Nanobody mutants against a peptidyl-prolyl cis-trans isomerase

Target, peptidyl-prolyl cis-trans isomerase: MSNLARARSGDEGNQSSNPQIDSRILVSASRPDHPRVFFDISIEEQPIGRIVFELFKSAVPKTAENFRALCTHLYGFGYRYSYFHRIIPGFMCQGGDFEKSDGTGGSSIYGDHFEDESFEFRHDRPGLLSMANSGKDTNGSQFFITTAPTPHLDNKHVVFGRVLQGMEILSLIEQCGTDDGQVSQMVRIDNCGEVVALVKVKN

Starting nanobody, numbered sequentially along the chain: QLQLVESGGGLVQAGGSMRLSCAASGTFDIVFMGWHRQAPGKQRELVAKILFGIITYDDSVKGRFTISRDNTKNTVYLQMNSLKVEDTAVYYCAAIIVDNINYNYWGQGTQVTVSS

This is the structural model for those sequences.
């Protein structure tokens, strides 16, 4: 255990090498010192709980920092009071369009768009955090959270984090969707920010 | 832009069969292809879909309808057997592509009318 222990035993990890990059992706990417951010979610104005994410800063530092800064409103804009505007059960929950709430807006902390940083992580399980886009090098602020394996998205969308806590909240969000992606109940991020990880301070 | 062109609709007697086709333009990686329908006075509903290779049917059509996909032609088919008057609707093809998961692409729809 390094200087940081905690964040959790609930995040049981393993690590592996390059030929195993897909099989070890989440385990080897998970670190106690990675940023943790949260969304407080409401459905039809009823609070339903918190989702906590780990951001894979060591592998995708630019993408991770964009999301973290948008969660904290570091530059004066971000995800607070924005909506999950597209939810498809069996696929994913998508949000992050804090400008238009319809999939046509949003921007990154680097400008309108930024490049695809790395495709080293596969979309191989539910609870992965990945960048939505409109083609190569068009990352802005929109993201999706997988609710199933989505392997066709590999090498096209940058995976940059995962749900650490709140998979049950994600399931409730998923139930608000339809097969055409229209949202049957309003899903809003009432609050968001960075969880200050309890780093073991050397005393 | 992806465009979807449906064909195969029309008038058919109850108990009959009909096959719908939907051709997708271009060479896109498609993660979802499916059929929805909208009967008069009702909301659009899923009929059948293929999502990441997994086929799902609405309960009302199981055993009567079969969806299939020709990935080399980006074409999805809906074989409709044992048609009922309740199957009368406009049938829409839908798709989601890898390069723009933000958007559902819809065809213009094709009318299926089942007479008693």
């Amino acid at each position: 255990m390094s200087n940081l222990a905690r964040a959790r035993s609930g995040d049981e990890g393993n690590q592996s090498s390059n030929p195993q990059i897909d099989s070890r992706i989440l385990v080897s990417a998970s670190r106690p010192d990675h940023p943790r951010v949260f969304f407080d979610i409401s459905i039809e104005e009823q609070p339903i709980g918190r989702i906590v994410f780990e951001l894979f800063k060591s592998a995708v530092p630019k993408t991770a920092e964009n999301f973290r800064a948008l969660c904290t409103h570091l530059y004066g804009f971000g995800y607070r009071y924005s909506y999950f505007h597209r939810i498809i059960p069996g696929f994913m929950c998508q949000g992050g369009d804090f400008e238009k709430s319809d999939g046509t807006g949003g921007s990154s902390i680097y400008g309108d768009h930024f490049e695809d940083e790395s495709f080293e992580f596969r979309h191989d399980r539910p609870g992965l955090l990945s960048m939505a886009n409109s083609g190569k090098d068009t990352n802005g602020s929109q993201f999706f959270i997988t609710t199933a394996p989505t392997p066709h998205l590999d090498n096209k969308h940058v995976v940059f984090g995962r749900v650490l806590q709140g998979m049950e909240i994600l399931s409730l969000i998923e139930q608000c969707g339809t097969d055409d992606g229209q949202v049957s109940q309003m899903v809003r991020i009432d609050n968001c920010g960075e969880v200050v990880a309890l780093v073991k301070v050397k005393n | 832009q992806l465009q979807l062109v449906e064909s195969g609709g029309g008038l058919v007697q109850a108990g009959g069969s009909m096959r719908l086709s939907c051709a997708a333009s271009g060479t896109f990686d498609i993660v979802f292809m499916g059929w929805h329908r909208q009967a008069p006075g009702k909301q659009r509903e899923l009929v059948a879909k293929i999502l990441f290779g997994i086929i799902t049917y609405d309960d009302s059509v199981k055993g009567r309808f079969t969806i299939s996909r020709d990935n080399t032609k980006n074409t999805v088919y809906l074989q409709m057997n044992s048609l009922k008057v309740e199957d009368t609707a406009v049938y829409y093809c839908a798709a989601i592509i890898v390069d723009n998961i933000n958007y559902n692409y819809w065809g213009q729809g094709t009318q299926v009318t089942v007479s008693s």

All structures and effects described here came from computational prediction of the interface, and none was measured.

Mutant 1. With the starting nanobody as the template, mutation of asparagine 102 to tyrosine in CDR3 was predicted to be damaging. Asn102 had hydrogen-bonded to the target's Gln94 and Ser134 and to the backbone of Asn133. The mutant could not be placed reliably, perhaps because an aromatic ring was too bulky for a polar site that suited a compact amide.

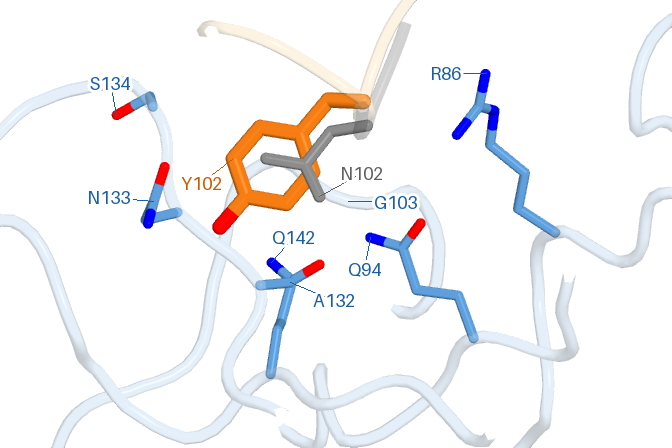
Asparagine 102 to tyrosine, with the old side chain gray, the new one orange, and target residues including Gln94, Asn133 and Ser134 blue. The close-ups each come from a single predicted structure, whose polar contacts are dashed; some don't hold up in repeat predictions, and the text doesn't count them.

Mutant 2. Two CDR1 mutations, valine 31 to isoleucine and phenylalanine 32 to tryptophan, were together predicted to be advantageous. Ile31 kept valine's contacts with target Phe91 and His152, while Trp32 rested against target Asp179, which Phe32 had only grazed. Elsewhere, binder Leu51 loosened from target Phe91, and binder Val98 lost its contacts with target Leu153 and His157. The larger side chains may have filled the interface better, though neither was tested alone. This mutant became the template.

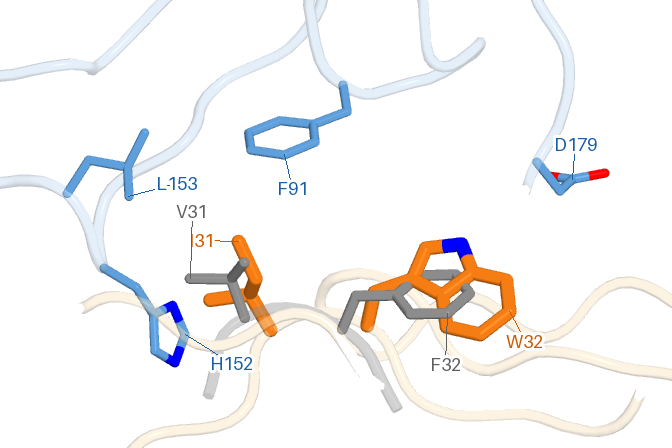
Valine 31 to isoleucine and phenylalanine 32 to tryptophan, with target Phe91, His152, Leu153 and Asp179.

Mutant 3. Pairing aspartate 99 to glutamate with tyrosine 103 to asparagine in CDR3 was predicted to be damaging. Glu99 preserved the salt bridge to target Lys156, and Asn103, like the tyrosine, only brushed target Arg86. Binder Val98 even regained its lost contacts, and binder Asn104 gained a hydrogen bond to the backbone of target Asp180. The contacts did not explain the decline.

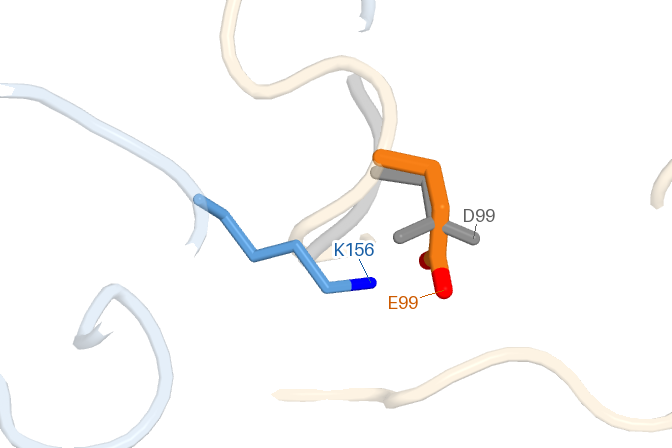
Aspartate 99 to glutamate, beside target Lys156.

Mutant 4. Changing aspartate 99 to leucine was predicted to be strongly damaging. Asp99 had formed a salt bridge with target Lys156, whereas the mutant had no dependable binding orientation. A hydrophobic side chain was probably a poor substitute for an acid next to that positive charge.

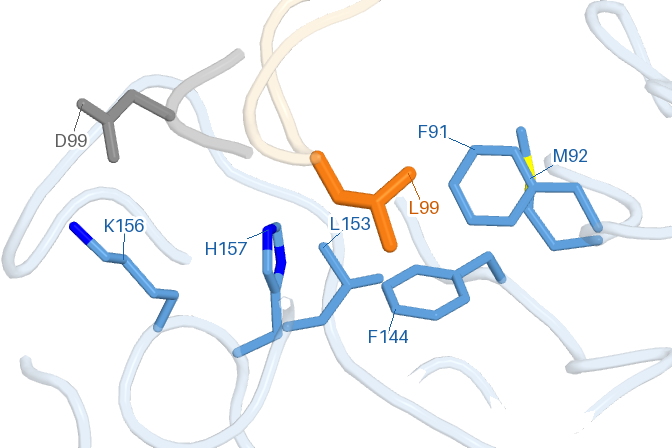
Aspartate 99 to leucine, overlaid on the template's pose, with target Leu153, Lys156 and His157 among the residues drawn.

Mutant 5. For valine 98 to alanine in CDR3, the predicted effect was advantageous. Val98 had lain against target His152 and Lys156. Alanine kept the Lys156 contact and made a backbone hydrogen bond to target His157. Binder Asp29 now reached His152 and formed a salt bridge with Lys156, and binder Asp99 packed against that lysine, although Trp32 eased off target Asp179. Removing the branched side chain plausibly let its neighbours settle closer. Ala98 was carried forward.

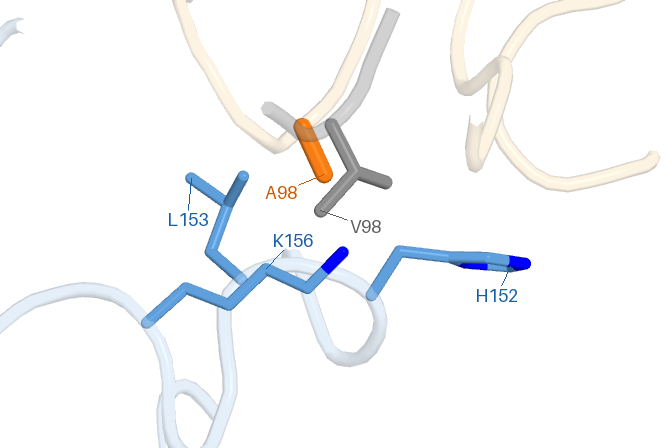
Valine 98 to alanine, with target His152, Leu153 and Lys156.

Mutant 6. In CDR1, aspartate 29 to tyrosine was predicted to be severely damaging. The contact with target His152 and the salt bridge to Lys156 both vanished, and Tyr29 instead met target Ala7, outside the original site. This suggested that exchanging a small acid for a large neutral ring had displaced the binder.

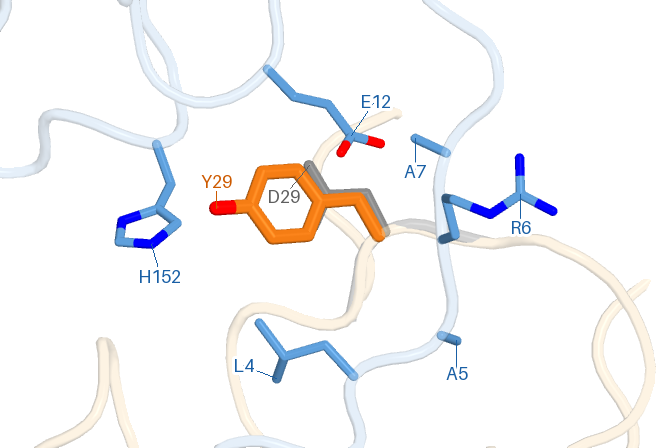
Aspartate 29 to tyrosine, with the old binder overlaid on the new pose, near target Arg6, Ala7 and His152.

Mutant 7. Shortening leucine 51 to alanine in CDR2 was damaging in the prediction. Leu51 had made only light contact with target Pro89, Gly90 and Phe91, and Ala51 made no consistent contact at all. Even loose cover over this nonpolar patch appeared to be useful.

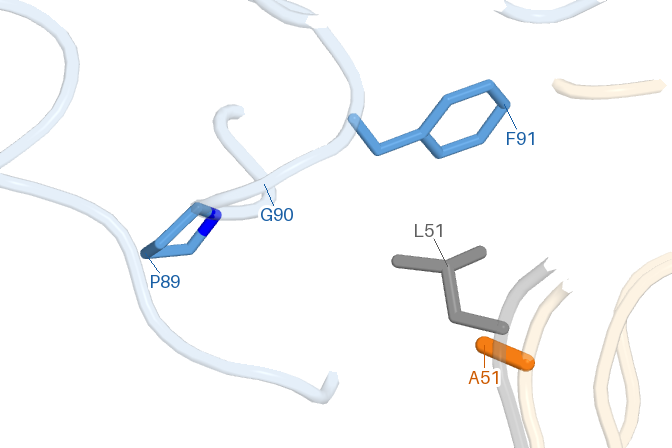
Leucine 51 to alanine, facing target Pro89, Gly90 and Phe91.

Mutant 8. Isoleucine 31 to leucine, combined with leucine 51 to histidine, was predicted to be highly damaging. In the template, Ile31 lay against target Phe91 and His152, with Leu51 at the edge of the same patch. No reliable complex emerged for the mutant. Altered branching at 31 or added polarity at 51 could have been responsible, and the two could not be separated.

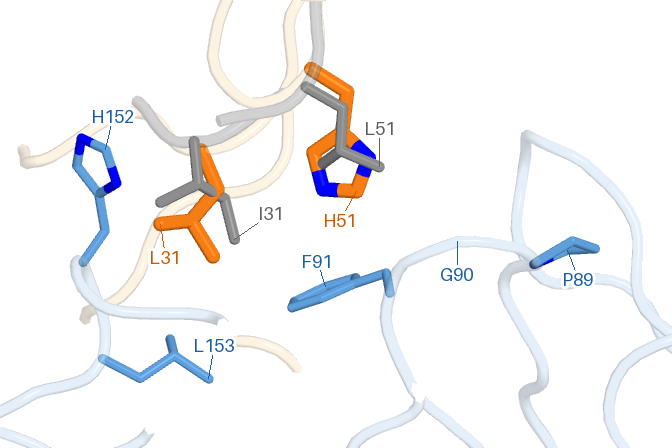
Isoleucine 31 to leucine and leucine 51 to histidine, around target Gly90, Phe91 and His152.

Mutant 9. Enlarging tyrosine 103 to tryptophan had a strongly damaging predicted effect. Tyr103 had scarcely reached target Arg86, so its contacts offered little explanation, and the mutant's position on the target was uncertain. One possibility was that the larger ring disturbed CDR3, where the neighbouring residues carried several hydrogen bonds.

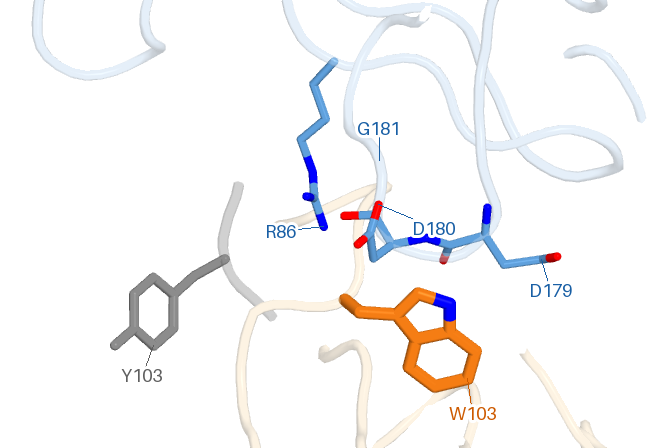
Tyrosine 103 to tryptophan, overlaid on the template's pose, with target Arg86, Asp179 and Asp180.

Mutant 10. The CDR2 mutation phenylalanine 52 to threonine was predicted to be very damaging. Phe52 had nestled against target Phe91, Thr150 and His152, while Thr52 merely skimmed Pro149. A new hydrogen bond from binder Asn102 to target Ser134 did not compensate. The small polar side chain presumably could not replace the broad face of a phenyl ring.

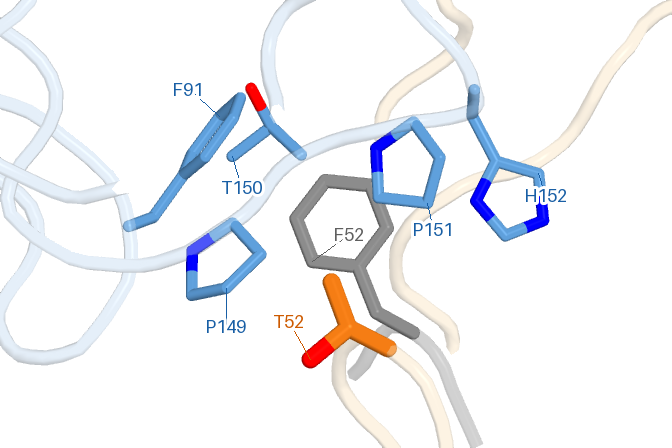
Phenylalanine 52 to threonine, with target Phe91, Pro149, Thr150 and His152.

Mutant 11. Leucine 51 to isoleucine was predicted to be damaging. Ile51 packed against target Phe91, which leucine had only brushed, so the contacts alone did not account for the result. Branching nearer the backbone may have suited CDR2 less well, which would mean that shape mattered here as well as hydrophobicity.

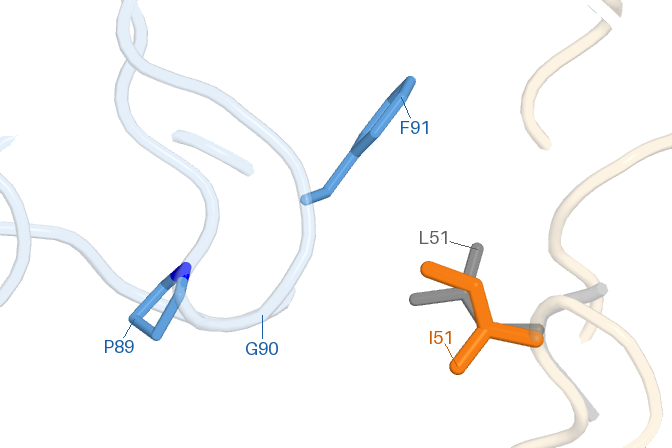
Leucine 51 to isoleucine, beside target Pro89, Gly90 and Phe91.

Mutant 12. Converting asparagine 104 to aspartate in CDR3 was severely damaging by prediction. Asn104 had hydrogen-bonded to target Arg86 and to the backbone of Asp180, against which it also rested. Asp104 made a salt bridge with Arg86 but lost both Asp180 contacts, and binder Ile101 came away from target Phe91. New CDR3 contacts with target Ser134 and Gly135 did not offset this. A carboxylate lacks the amide's hydrogen-bond donor, and it was probably repelled by target Asp179 and Asp180.

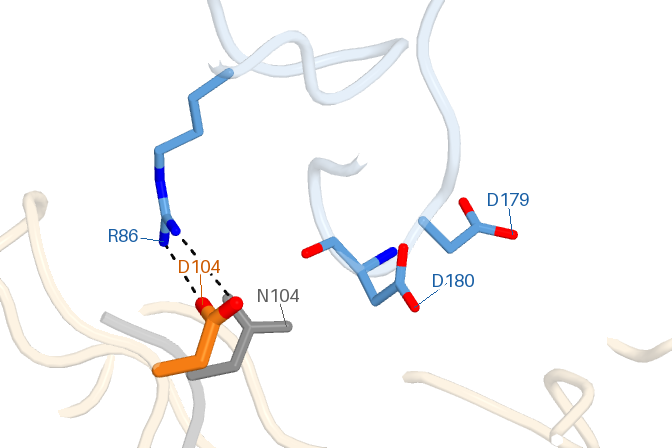
Asparagine 104 to aspartate, with target Arg86, Asp179 and Asp180.

Mutant 13. Made alone, aspartate 99 to glutamate was predicted to be advantageous. Glu99 still lay against target Lys156 but no longer formed aspartate's salt bridge, so the gain was not evident from the contacts. The longer acid may have kept a general attraction to the lysine while fitting the loop better beside Ala98, which mutant 3 had lacked. Glu99 entered the template.

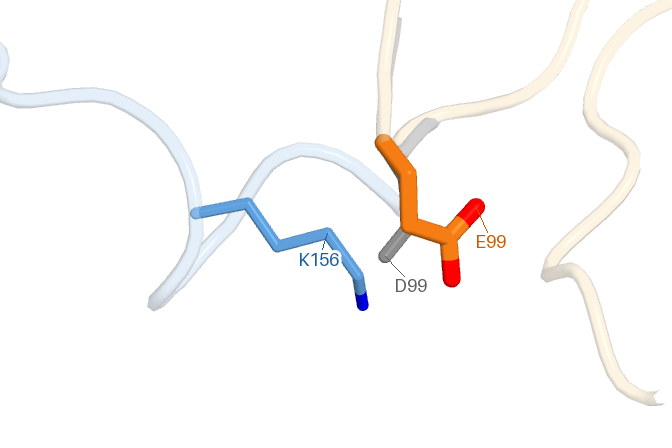
Aspartate 99 to glutamate, next to target Lys156.

Mutant 14. Phenylalanine 52 to tyrosine and alanine 98 to aspartate were jointly predicted to be strongly damaging. Phe52 had covered target Phe91, Thr150 and His152, and Ala98 had sat against target Lys156 and His157. The mutant could not be positioned with confidence. Both mutations added polar groups where space may have been tight, and either could have caused the loss.

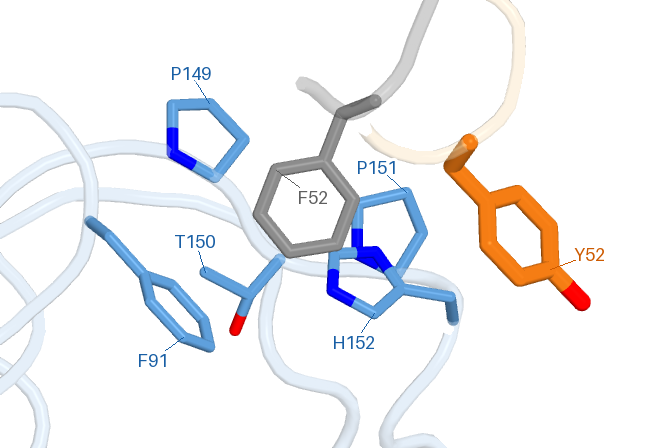
Phenylalanine 52 to tyrosine, with target Phe91, Thr150, Pro151 and His152.

Mutant 15. With asparagine 104 to valine, the predicted effect was highly damaging. In this template Asn104 hydrogen-bonded to target Arg86 and leaned on Asp180, while the mutant gave no trustworthy arrangement. Valine's side chain cannot form hydrogen bonds. Taken with mutant 12, this pointed to a need for a polar but uncharged residue between these opposite charges.

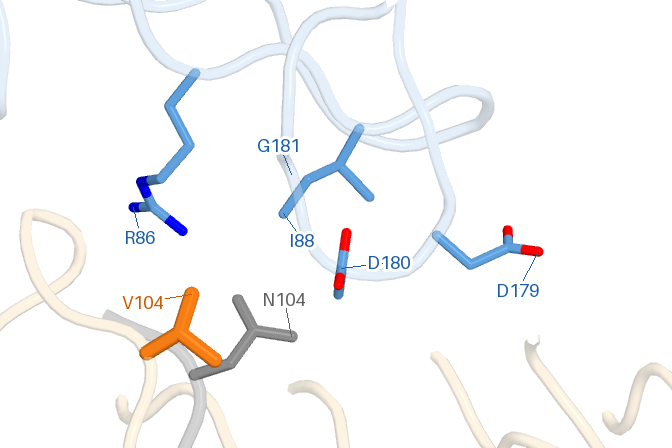
Asparagine 104 to valine, among target Arg86, Ile88, Asp179 and Asp180.

Mutant 16. On its own, tyrosine 103 to asparagine was predicted to be tolerated, with essentially no change. Tyr103 had lightly touched target Arg86, Gly103 and Thr104. Asn103 kept only the faint Arg86 contact, and binder Asn104 regained its hydrogen bond to the backbone of target Asp180. The ring thus seemed dispensable. Both mutations of mutant 3 were present here, suggesting that their earlier cost had depended on Val98. The template was left unchanged.

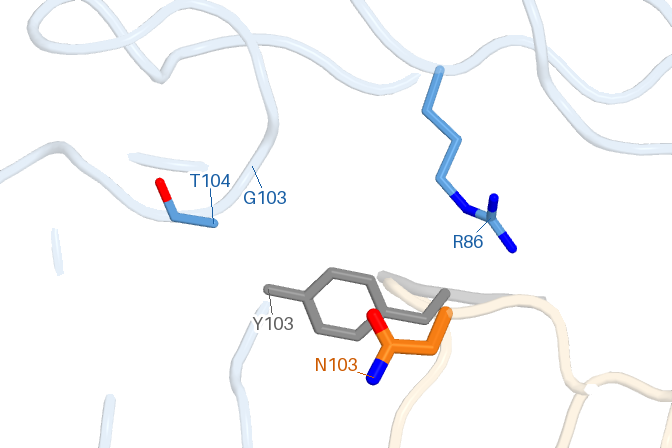
Tyrosine 103 to asparagine, near target Arg86, Gly103 and Thr104.

The best design was mutant 13, which differed from the start by Ile31, Trp32, Ala98 and Glu99. It was predicted to be far better than the starting nanobody, with moderate confidence in its modelled interface.

Final sequence: QLQLVESGGGLVQAGGSMRLSCAASGTFDIIWMGWHRQAPGKQRELVAKILFGIITYDDSVKGRFTISRDNTKNTVYLQMNSLKVEDTAVYYCAAIIAENINYNYWGQGTQVTVSS

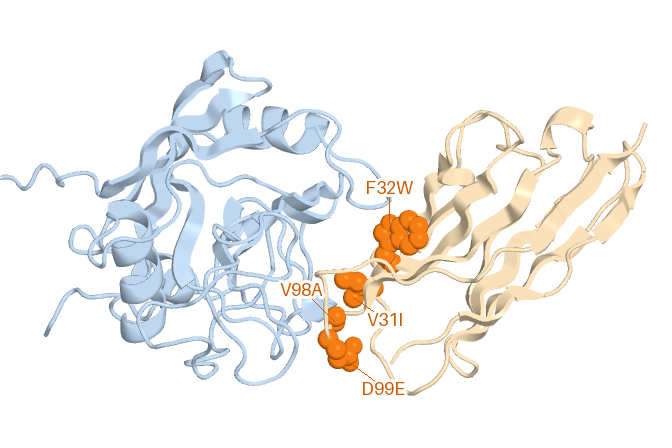
The final complex, with the target pale blue, the binder pale orange and the side chains that differ from the start as orange spheres.

Overall, the predictions favored nonpolar side chains of particular shapes around target Phe91 and His152: isoleucine at binder position 31, leucine at 51 and phenylalanine at 52. Near target Lys156, they favored a small alanine at 98 accompanied by two acids, Asp29 and Glu99. In the final model, binder Ile101 lay against target Phe91, Phe144 and His157, while Asn102 and Asn104 supplied hydrogen bonds around target Arg86, Gln94 and Asn133. Target Asp179 was met by binder Trp32, Leu46 and a salt bridge from Lys49, and Asp180 by Asn104 and Trp106, though positions 46, 49, 101 and 106 were never varied.

The predictions disfavored shrinking binder residues 51 or 52, replacing the acids at 29 or 99 with bulky uncharged residues, enlarging 102 or 103, and making 104 acidic or hydrophobic. They also argued against judging a mutation by a single new salt bridge or packing contact, since the fit of the surrounding loop appeared to matter as much.